# Designing a minibinder against an antibiotic biosynthesis monooxygenase

The target was an antibiotic biosynthesis monooxygenase from Alphaproteobacteria.

Target sequence: MIDETPSSGPILRMFQVRTKPGRAAELIGKFGVTSAKVVRGHPGNQGYFYGYGVGSNEDYVVFTSVWRDLEAVKARFGDAWRESFLPPGYEDLIEDCSIHHIDVGSGWHVDLARDI

Starting binder sequence: GLKEMIEFAKQNFPTRKQYQKIFQGLHRILKEAKKLSKKEAKEIKKAAKELVLILKKRLEESGKEKKWPLINEFIEEYLEALSDNDEAFNELIN

Computed backbone of the complex, before any changes:
């Protein structure tokens, strides 16, 4: 085991939304185009994923982007990186939203080698 | 409306949240303009372009381009879409 000082990253930038009734599919469509363009290919971005809530969460959707470190997040989102920045048009689909940043540097694991 | 946004931008340095609200309103106006006559839509797009040019000037004068990179990028996207580029315009408002 290598005992290194914990560093900032990878960072999950989690954008969590309760949409207006019946608007989740429309916002998911915008996640795949507009939100993806905001993050994909920018320095330090390692990917993104998004999806619907399940069960009683039909109007709940989440867009999560993955970043090498917090500096990459700050470089992309600027001084107000702690706040959401809504691309134009998102406001008409959203009842509530929040943004959270999670450092997963010590707790990260993904198994993609099996059928799931 | 659009005239009020132009007057505001001429007289003020918008905050980050005011930029966001202006782009929200502009998006709605342009989306509705798509359903008007060609002449009416052209006049709305012309006024919208005036607004975005003023917003660009205010952002440059405030020195916030790097501090608010998404606002800076939306300004450039809107300018492209409002410069006789139907493909960019349709992408912007869909």
């Amino acid at each position: 085991m290598i005992d290194e000082t914990p560093s900032s990253g990878p960072i999950l930038r989690m954008f969590q939304v309760r949409t207006k009734p019946g608007r989740a599919a429309e916002l998911i469509g915008k996640f795949g185009v507009t939100s993806a363009k905001v993050v994909r290919g920018h320095p330090g971005n390692q990917g993104y994923f998004y999806g619907y809530g399940v069960g009683s969460n039909e109007d709940y959707v989440v867009f999560t982007s993955v970043w090498r470190d917090l500096e990459a997040v700050k470089a992309r989102f600027g001084d107000a990186w702690r706040e959401s920045f809504l691309p134009p048009g998102y406001e008409d689909l959203i009842e509530d939203c929040s943004i959270h940043h999670i450092d997963v540097g010590s707790g990260w694991h993904v198994d993609l080698a099996r059928d799931i | 409306g659009l005239k009020e946004m132009i007057e505001f931008a001429k007289q003020n340095f918008p905050t980050r949240k005011q930029y966001q609200k202006i782009f929200q309103g502009l998006h709605r106006i342009l989306k509705e303009a798509k359903k008007l006559s060609k002449k009416e839509a052209k006049e709305i797009k012309k006024a919208a372009k005036e607004l975005v040019l003023i917003l660009k000037k205010r952002l440059e004068e405030s020195g916030k381009e790097k501090k608010w990179p998404l606002i800076n990028e939306f300004i450039e996207e809107y300018l492209e879409a409002l410069s006789d580029n139907d493909e960019a315009f349709n992408e912007l408002i869909n």

Every structure and binding outcome here was predicted by computation, and none was measured.

## Helix 4 and the target's Phe85–Pro88 loop

Round 1 made three changes to the starting binder, which served as the first reference: Arg16Lys, Glu73Phe and Phe74Asp. Arg16 had rested on target Ala80 and paired with target Glu83, Glu73 had formed a salt bridge with target Arg76, and Phe74 had covered the target's Phe85, Pro87 and Pro88. The changes were predicted to render the binder far less potent at binding. No reliable complex emerged. Charging a nonpolar contact and removing a salt bridge could both have contributed.

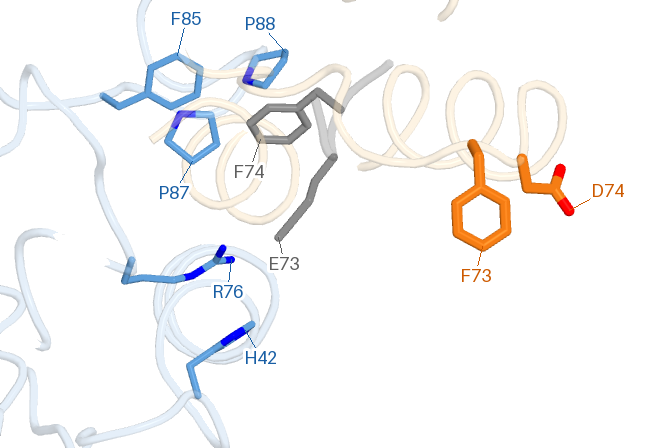
Phe74Asp and Glu73Phe laid onto the reference pose near target Arg76, Phe85, Pro87 and Pro88, with old side chains gray, new ones orange and target residues blue. Throughout, dashed lines are the polar contacts of just the one model drawn; the discussion ignores those that don't recur across predictions.

Round 2 combined Phe74Lys with Glu77Ser, replacing the same ring and a glutamate paired with target Lys37. The modelled complex was likely much looser than with the reference. Again the binder could not be placed with confidence, suggesting that a positive charge suited this greasy patch no better, although the loss of Glu77 may also have mattered.

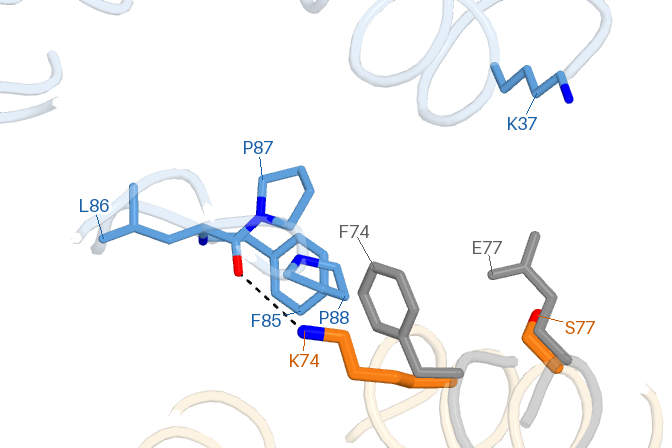
Phe74Lys and Glu77Ser beside target Lys37 and the Phe85–Pro88 loop.

Round 3 tried Phe74Glu with Arg28Tyr, which replaced the helix 2 partner of target Asp92. So changed, the binder was expected to bind less strongly. Glu74 reached only target Pro88, Tyr28 found no lasting partner, and the binder's Leu70 and Tyr78 lost target Val38 and Pro88, respectively. Position 74 probably needed a broad nonpolar face, though it was never changed alone.

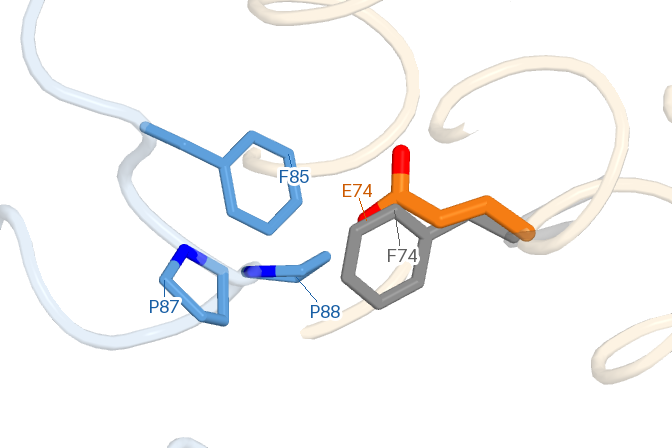
Phe74Glu beside target Phe85, Pro87 and Pro88.

## Helix 2 and its neighbors

Round 4 introduced Arg16Phe and Ala41Ser. Arg16 had contacted target Ala80 and Glu83, whereas Ala41, in helix 3, had no steady contact. Carrying these changes, the binder was greatly improved in predicted binding and became the reference. Phe16 lay against target Ala80, Glu83 and Phe85, and binder Gln20 gained a hydrogen bond to the backbone of target Leu86. Since Ser41 stayed out of the interface, the likelier explanation was that ring packing outweighed an exposed salt bridge.

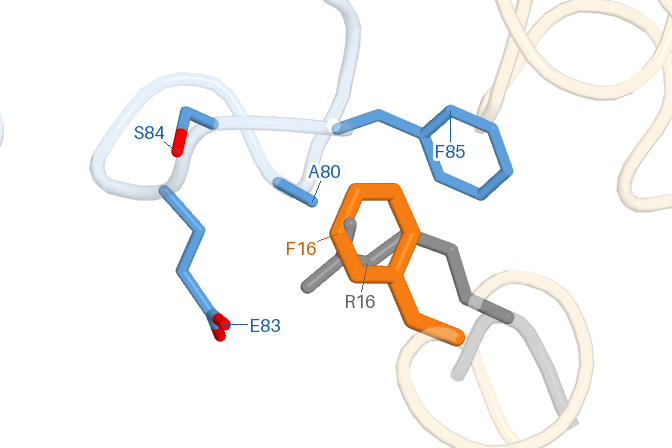
Arg16Phe beside target Ala80, Glu83, Ser84 and Phe85.

Round 5 exchanged that ring through Phe16Met and added Tyr19Phe, at a residue that had only grazed target Phe85. In the model, this likely made a much looser binder than the reference. Met16 merely brushed target Ala80, Phe19 held no contact, and binder Gln20 lost its backbone hydrogen bond. A flexible nonpolar chain was apparently a poor substitute for a flat ring.

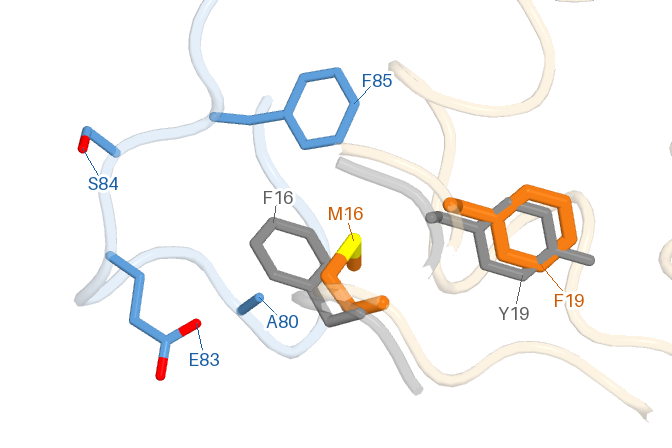
Phe16Met and Tyr19Phe near target Ala80, Glu83, Ser84 and Phe85.

Round 6 applied Phe23Met and Tyr78Gly to two rings that had both leaned on target Pro88. The variant's predicted affinity was lower than the reference's. Met23 scarcely reached the proline and Gly78 left it, although binder Gln24 gained backbone hydrogen bonds nearby. Proline stacks well against aromatic rings, so losing them was a plausible cost, and glycine may also have weakened helix 4.

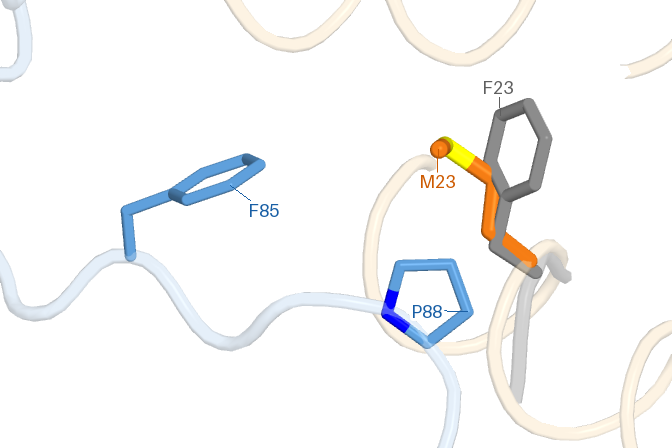
Phe23Met beside target Phe85 and Pro88.

Round 7 paired Phe23Val with Pro69Gln. Phe23 had touched target Pro88, and Pro69, in helix 4, had sat against target Phe77 and Gly78. These changes were computed to leave the binder far less potent at binding. No dependable pose was found, so it remained unclear whether the shorter valine or the loss of the rigid proline mattered more.

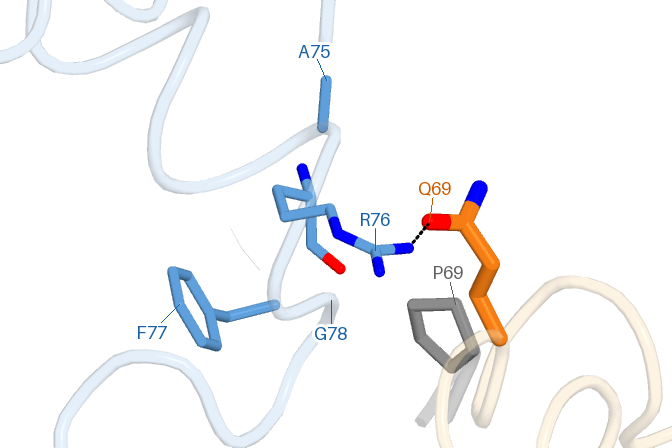
Pro69Gln beside the target's Ala75–Gly78 segment.

## The binder's loop and the edges of the interface

Round 8 tested Lys67Arg and Glu73Asn. Lys67, in the loop before helix 4, had packed against target Asp79 and shared a backbone-to-backbone hydrogen bond with it, while Glu73 had paired with target Arg76. The predicted complex was likely looser than with the reference. Arg67 kept those contacts and added a salt bridge, but Asn73 offered only a neutral hydrogen bond, and binder Phe16 lost target Glu83. The new charge pair may not have repaid the old one.

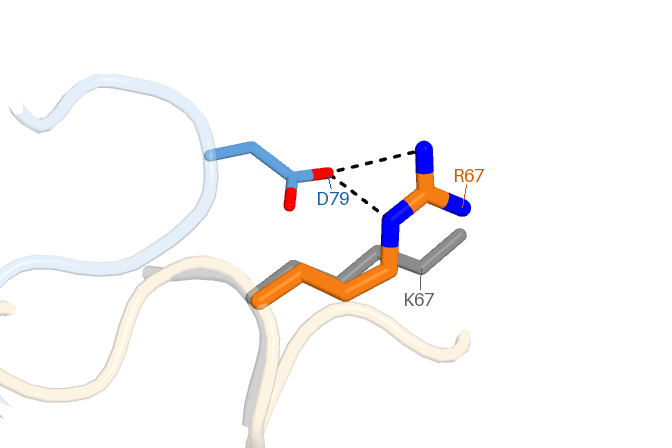
Lys67Arg beside target Asp79.

Round 9 made Lys67Asp and Pro69Ala, altering the residues that met target Asp79 and the neighboring Phe77 and Gly78. With these changes, the binder was expected to bind much less strongly. Asp67 sat close to the like-charged target Asp79, and Ala69 only skimmed target Arg76. Repulsion and lost packing probably outweighed the polar contacts that appeared elsewhere.

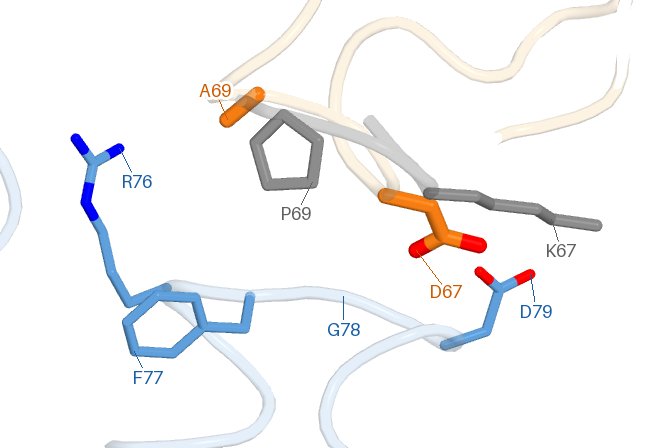
Lys67Asp and Pro69Ala beside the target's Arg76–Asp79 segment.

Round 10 brought Phe16Tyr, Gln24Ala and Arg28Asn to helix 2. Phe16 had covered target Ala80, Glu83 and Phe85, Gln24 had rested on target Glu91, and Arg28 had paired with target Asp92. Bearing all three, the binder was severely impaired in predicted binding. Tyr16 lost Glu83, Ala24 hardly reached Glu91, and Asn28 traded the salt bridge for a hydrogen bond. The weakened hold at all three positions probably added up.

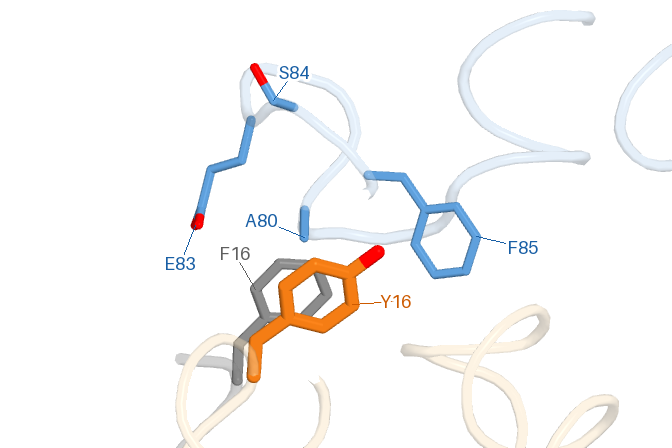
Phe16Tyr beside target Ala80, Glu83, Ser84 and Phe85.

Round 11 combined Lys67Ile, at the contact with target Asp79, and Asn94Leu, at the terminal residue whose backbone had hydrogen-bonded to target Lys30. The pair was predicted to make a much looser binder. Ile67 preserved its contacts, but Leu94 barely met Lys30, and the binder's Phe16, Gln20 and Phe23 each lost some packing. Nonpolar side chains may have been ill suited to these charged neighbors.

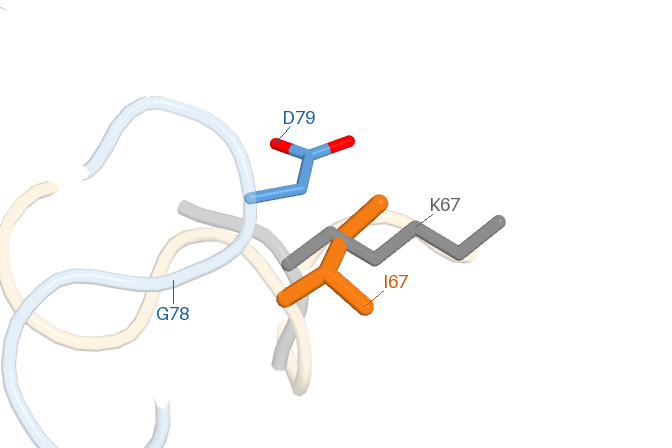
Lys67Ile beside target Gly78 and Asp79.

Round 12 tried Gln24Ile and Lys67Leu, whose original residues had touched target Glu91 and Asp79, respectively. Computed affinity for this variant was far below the reference's. Ile24 still packed against Glu91, Leu67 kept only the backbone bond, and binder Gln20 lost its packing on target Phe85 and Leu86. Neither new side chain could hydrogen-bond or complement an acidic neighbor, which may explain the decline.

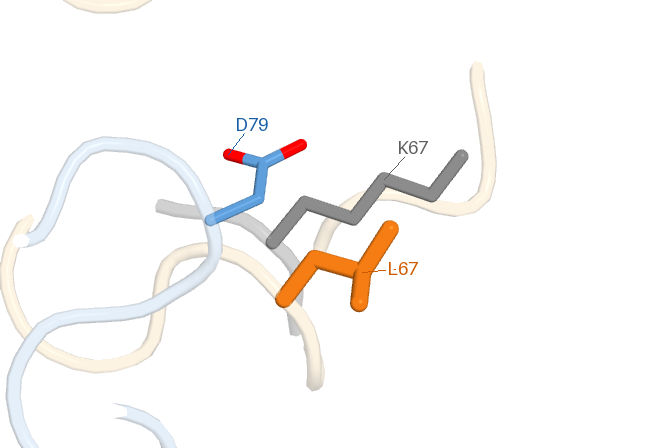
Lys67Leu beside target Asp79.

## Around the target's Phe85 and its exposed backbone

Round 13 introduced Gln20Asn, Leu70Arg and Ile71Arg. Gln20 had packed on target Phe85 and Leu86 and bonded to the latter's backbone, Leu70 had met target Val38 and Phe77, and Ile71 had met target Phe85. The changes were predicted to render the binder far less potent at binding. No credible complex formed, most plausibly because two long, charged side chains now faced a nonpolar surface.

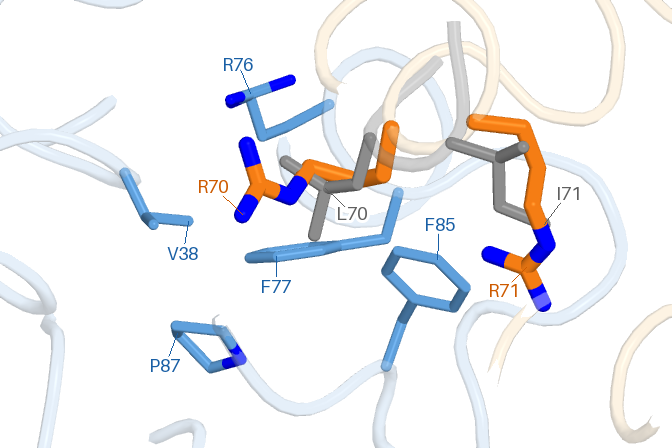
Leu70Arg and Ile71Arg among target Val38, Arg76, Phe77, Phe85 and Pro87.

Round 14 made Phe16His, Gln20Glu and Tyr78Phe. The old residues had contacted the target at Ala80, Glu83 and Phe85, at Phe85 and Leu86, and at Pro88, respectively. The modelled complex was likely tighter, and this design became the reference. His16 kept a ring against Ala80 and Phe85, Glu20 retained the backbone bond, and Phe78 stayed on Pro88. Binder Lys21 gained a salt bridge to target Glu91, and binder Gln24 bonded to the backbone of target Leu86 and Pro87. Helix 2 may therefore have settled better against the loop.

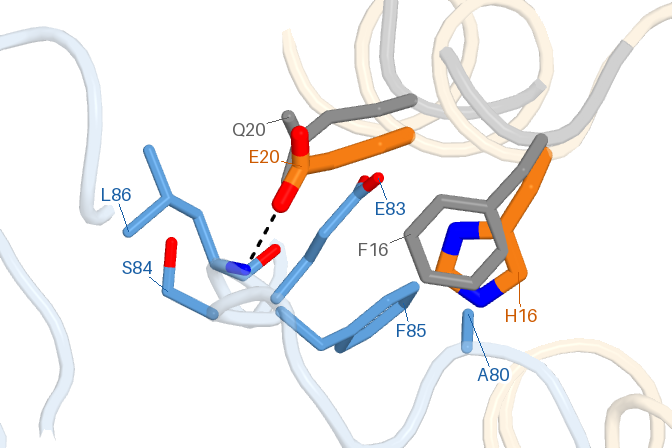
Phe16His and Gln20Glu beside target Ala80 and the Glu83–Leu86 segment.

Round 15 reversed two of those changes with His16Phe and Glu20Gln, at the residues flanking target Phe85, while keeping Phe78. Changed in this way, the binder was expected to bind less strongly. Phe16 and Gln20 regained their packing on target Glu83 and Leu86, while binder Arg28 lost a salt bridge to target Glu91. The local contacts did not explain the result, but the comparison suggested that His16, Glu20 or both had contributed to the previous gain.

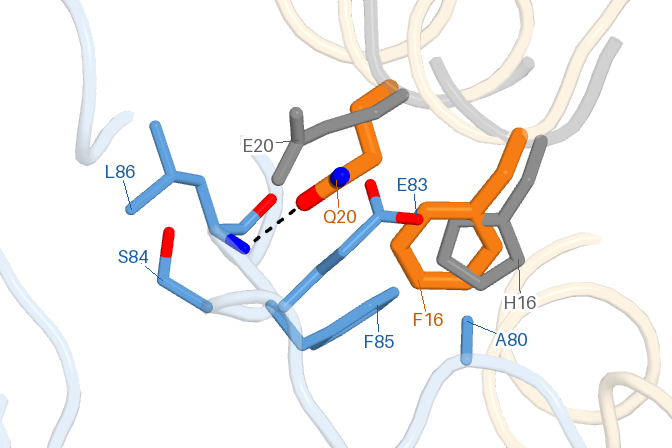
Glu20Gln and His16Phe beside target Ala80 and the Glu83–Leu86 segment.

Round 16 paired Glu20Gln with Gln24Asn. Glu20 had touched target Phe85 and bonded to the Leu86 backbone. Gln24 had hydrogen-bonded to the target backbone at Leu86, Pro87, Gly89, Tyr90 and Glu91, and packed on Pro88 and Glu91. Carrying these changes, the binder was improved in predicted binding and became the reference. Both new residues kept the same partners, while binder Arg28 gained packing on target Asp92 and binder Phe23 left target Pro88. The contacts gave no clear reason, though the shorter asparagine may have held the same network with less flexibility to lose.

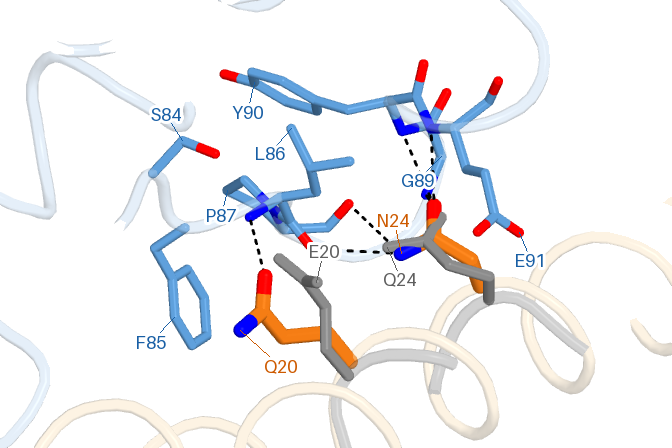
Gln24Asn and Glu20Gln along the target loop from Ser84 to Glu91.

## The approach to the target's Phe77–Asp79 segment

Round 17 combined Lys67Arg and Pro69Glu, replacing the backbone partner of target Asp79 and the proline against target Phe77 and Gly78. By prediction, this made a looser binder than the reference. Arg67 formed a salt bridge with Asp79 but lost the backbone bond, and Glu69 only brushed target Ala75 and Arg76. Because Arg67 had kept that bond in round 8, the missing proline may have let the loop shift.

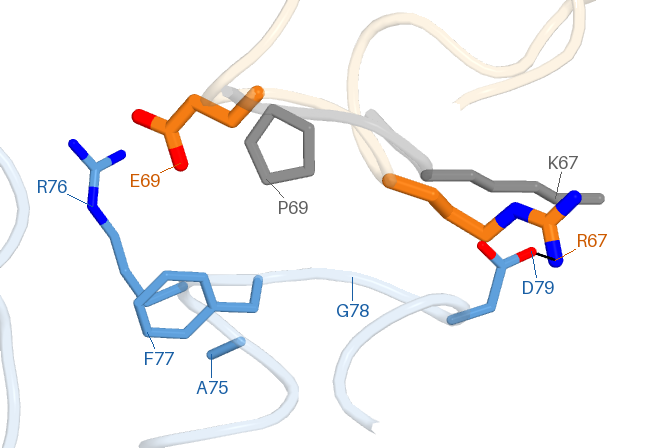
Pro69Glu and Lys67Arg beside the target's Ala75–Asp79 segment.

## What the target wants from a binder

The best design was that of round 16, which carried Arg16His, Gln24Asn, Ala41Ser and Tyr78Phe. Its interface was modelled with confidence, and its predicted binding was far better than the starting binder's.

Final binder sequence: GLKEMIEFAKQNFPTHKQYQKIFNGLHRILKEAKKLSKKESKEIKKAAKELVLILKKRLEESGKEKKWPLINEFIEEFLEALSDNDEAFNELIN

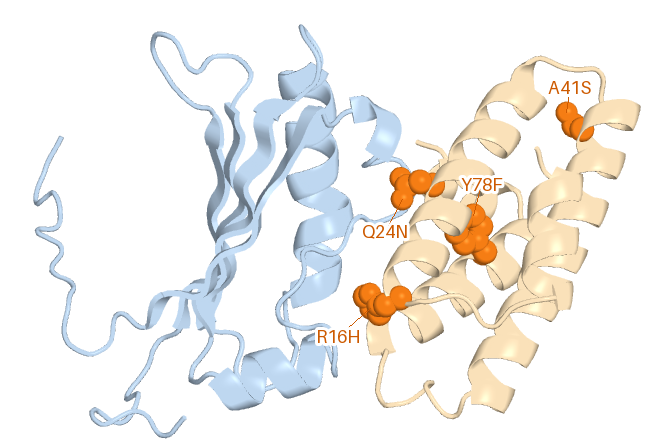
The final complex, with the target pale blue, the binder pale orange and side chains that differ from the start shown as orange spheres.

Because changes always came in groups, the preferences of single positions remained inferences. The predictions favored a nonpolar center, with the binder's Leu70, Ile71 and Phe74 covering the target's Val38, Phe77, Phe85 and Pro87. They also favored aromatic rings at binder positions 23 and 78 near target Pro88, and a ring at position 16 against target Ala80 and Phe85, where the best design had histidine.

Around that center, the predictions favored hydrogen bonds to the target's exposed Leu86–Glu91 backbone, from glutamine or glutamate at binder position 20 and an amide at 24. At the rim, they favored Arg28 opposite target Glu91 and Asp92, Glu73 opposite target Arg76, and Lys67 with Pro69 along target Phe77–Asp79.

The changes to avoid, by these predictions, were charges at binder positions 70, 71 and 74, loss of the rings or of Pro69, an acid facing target Asp79, and nonpolar replacements at the polar positions 24, 67 and 94.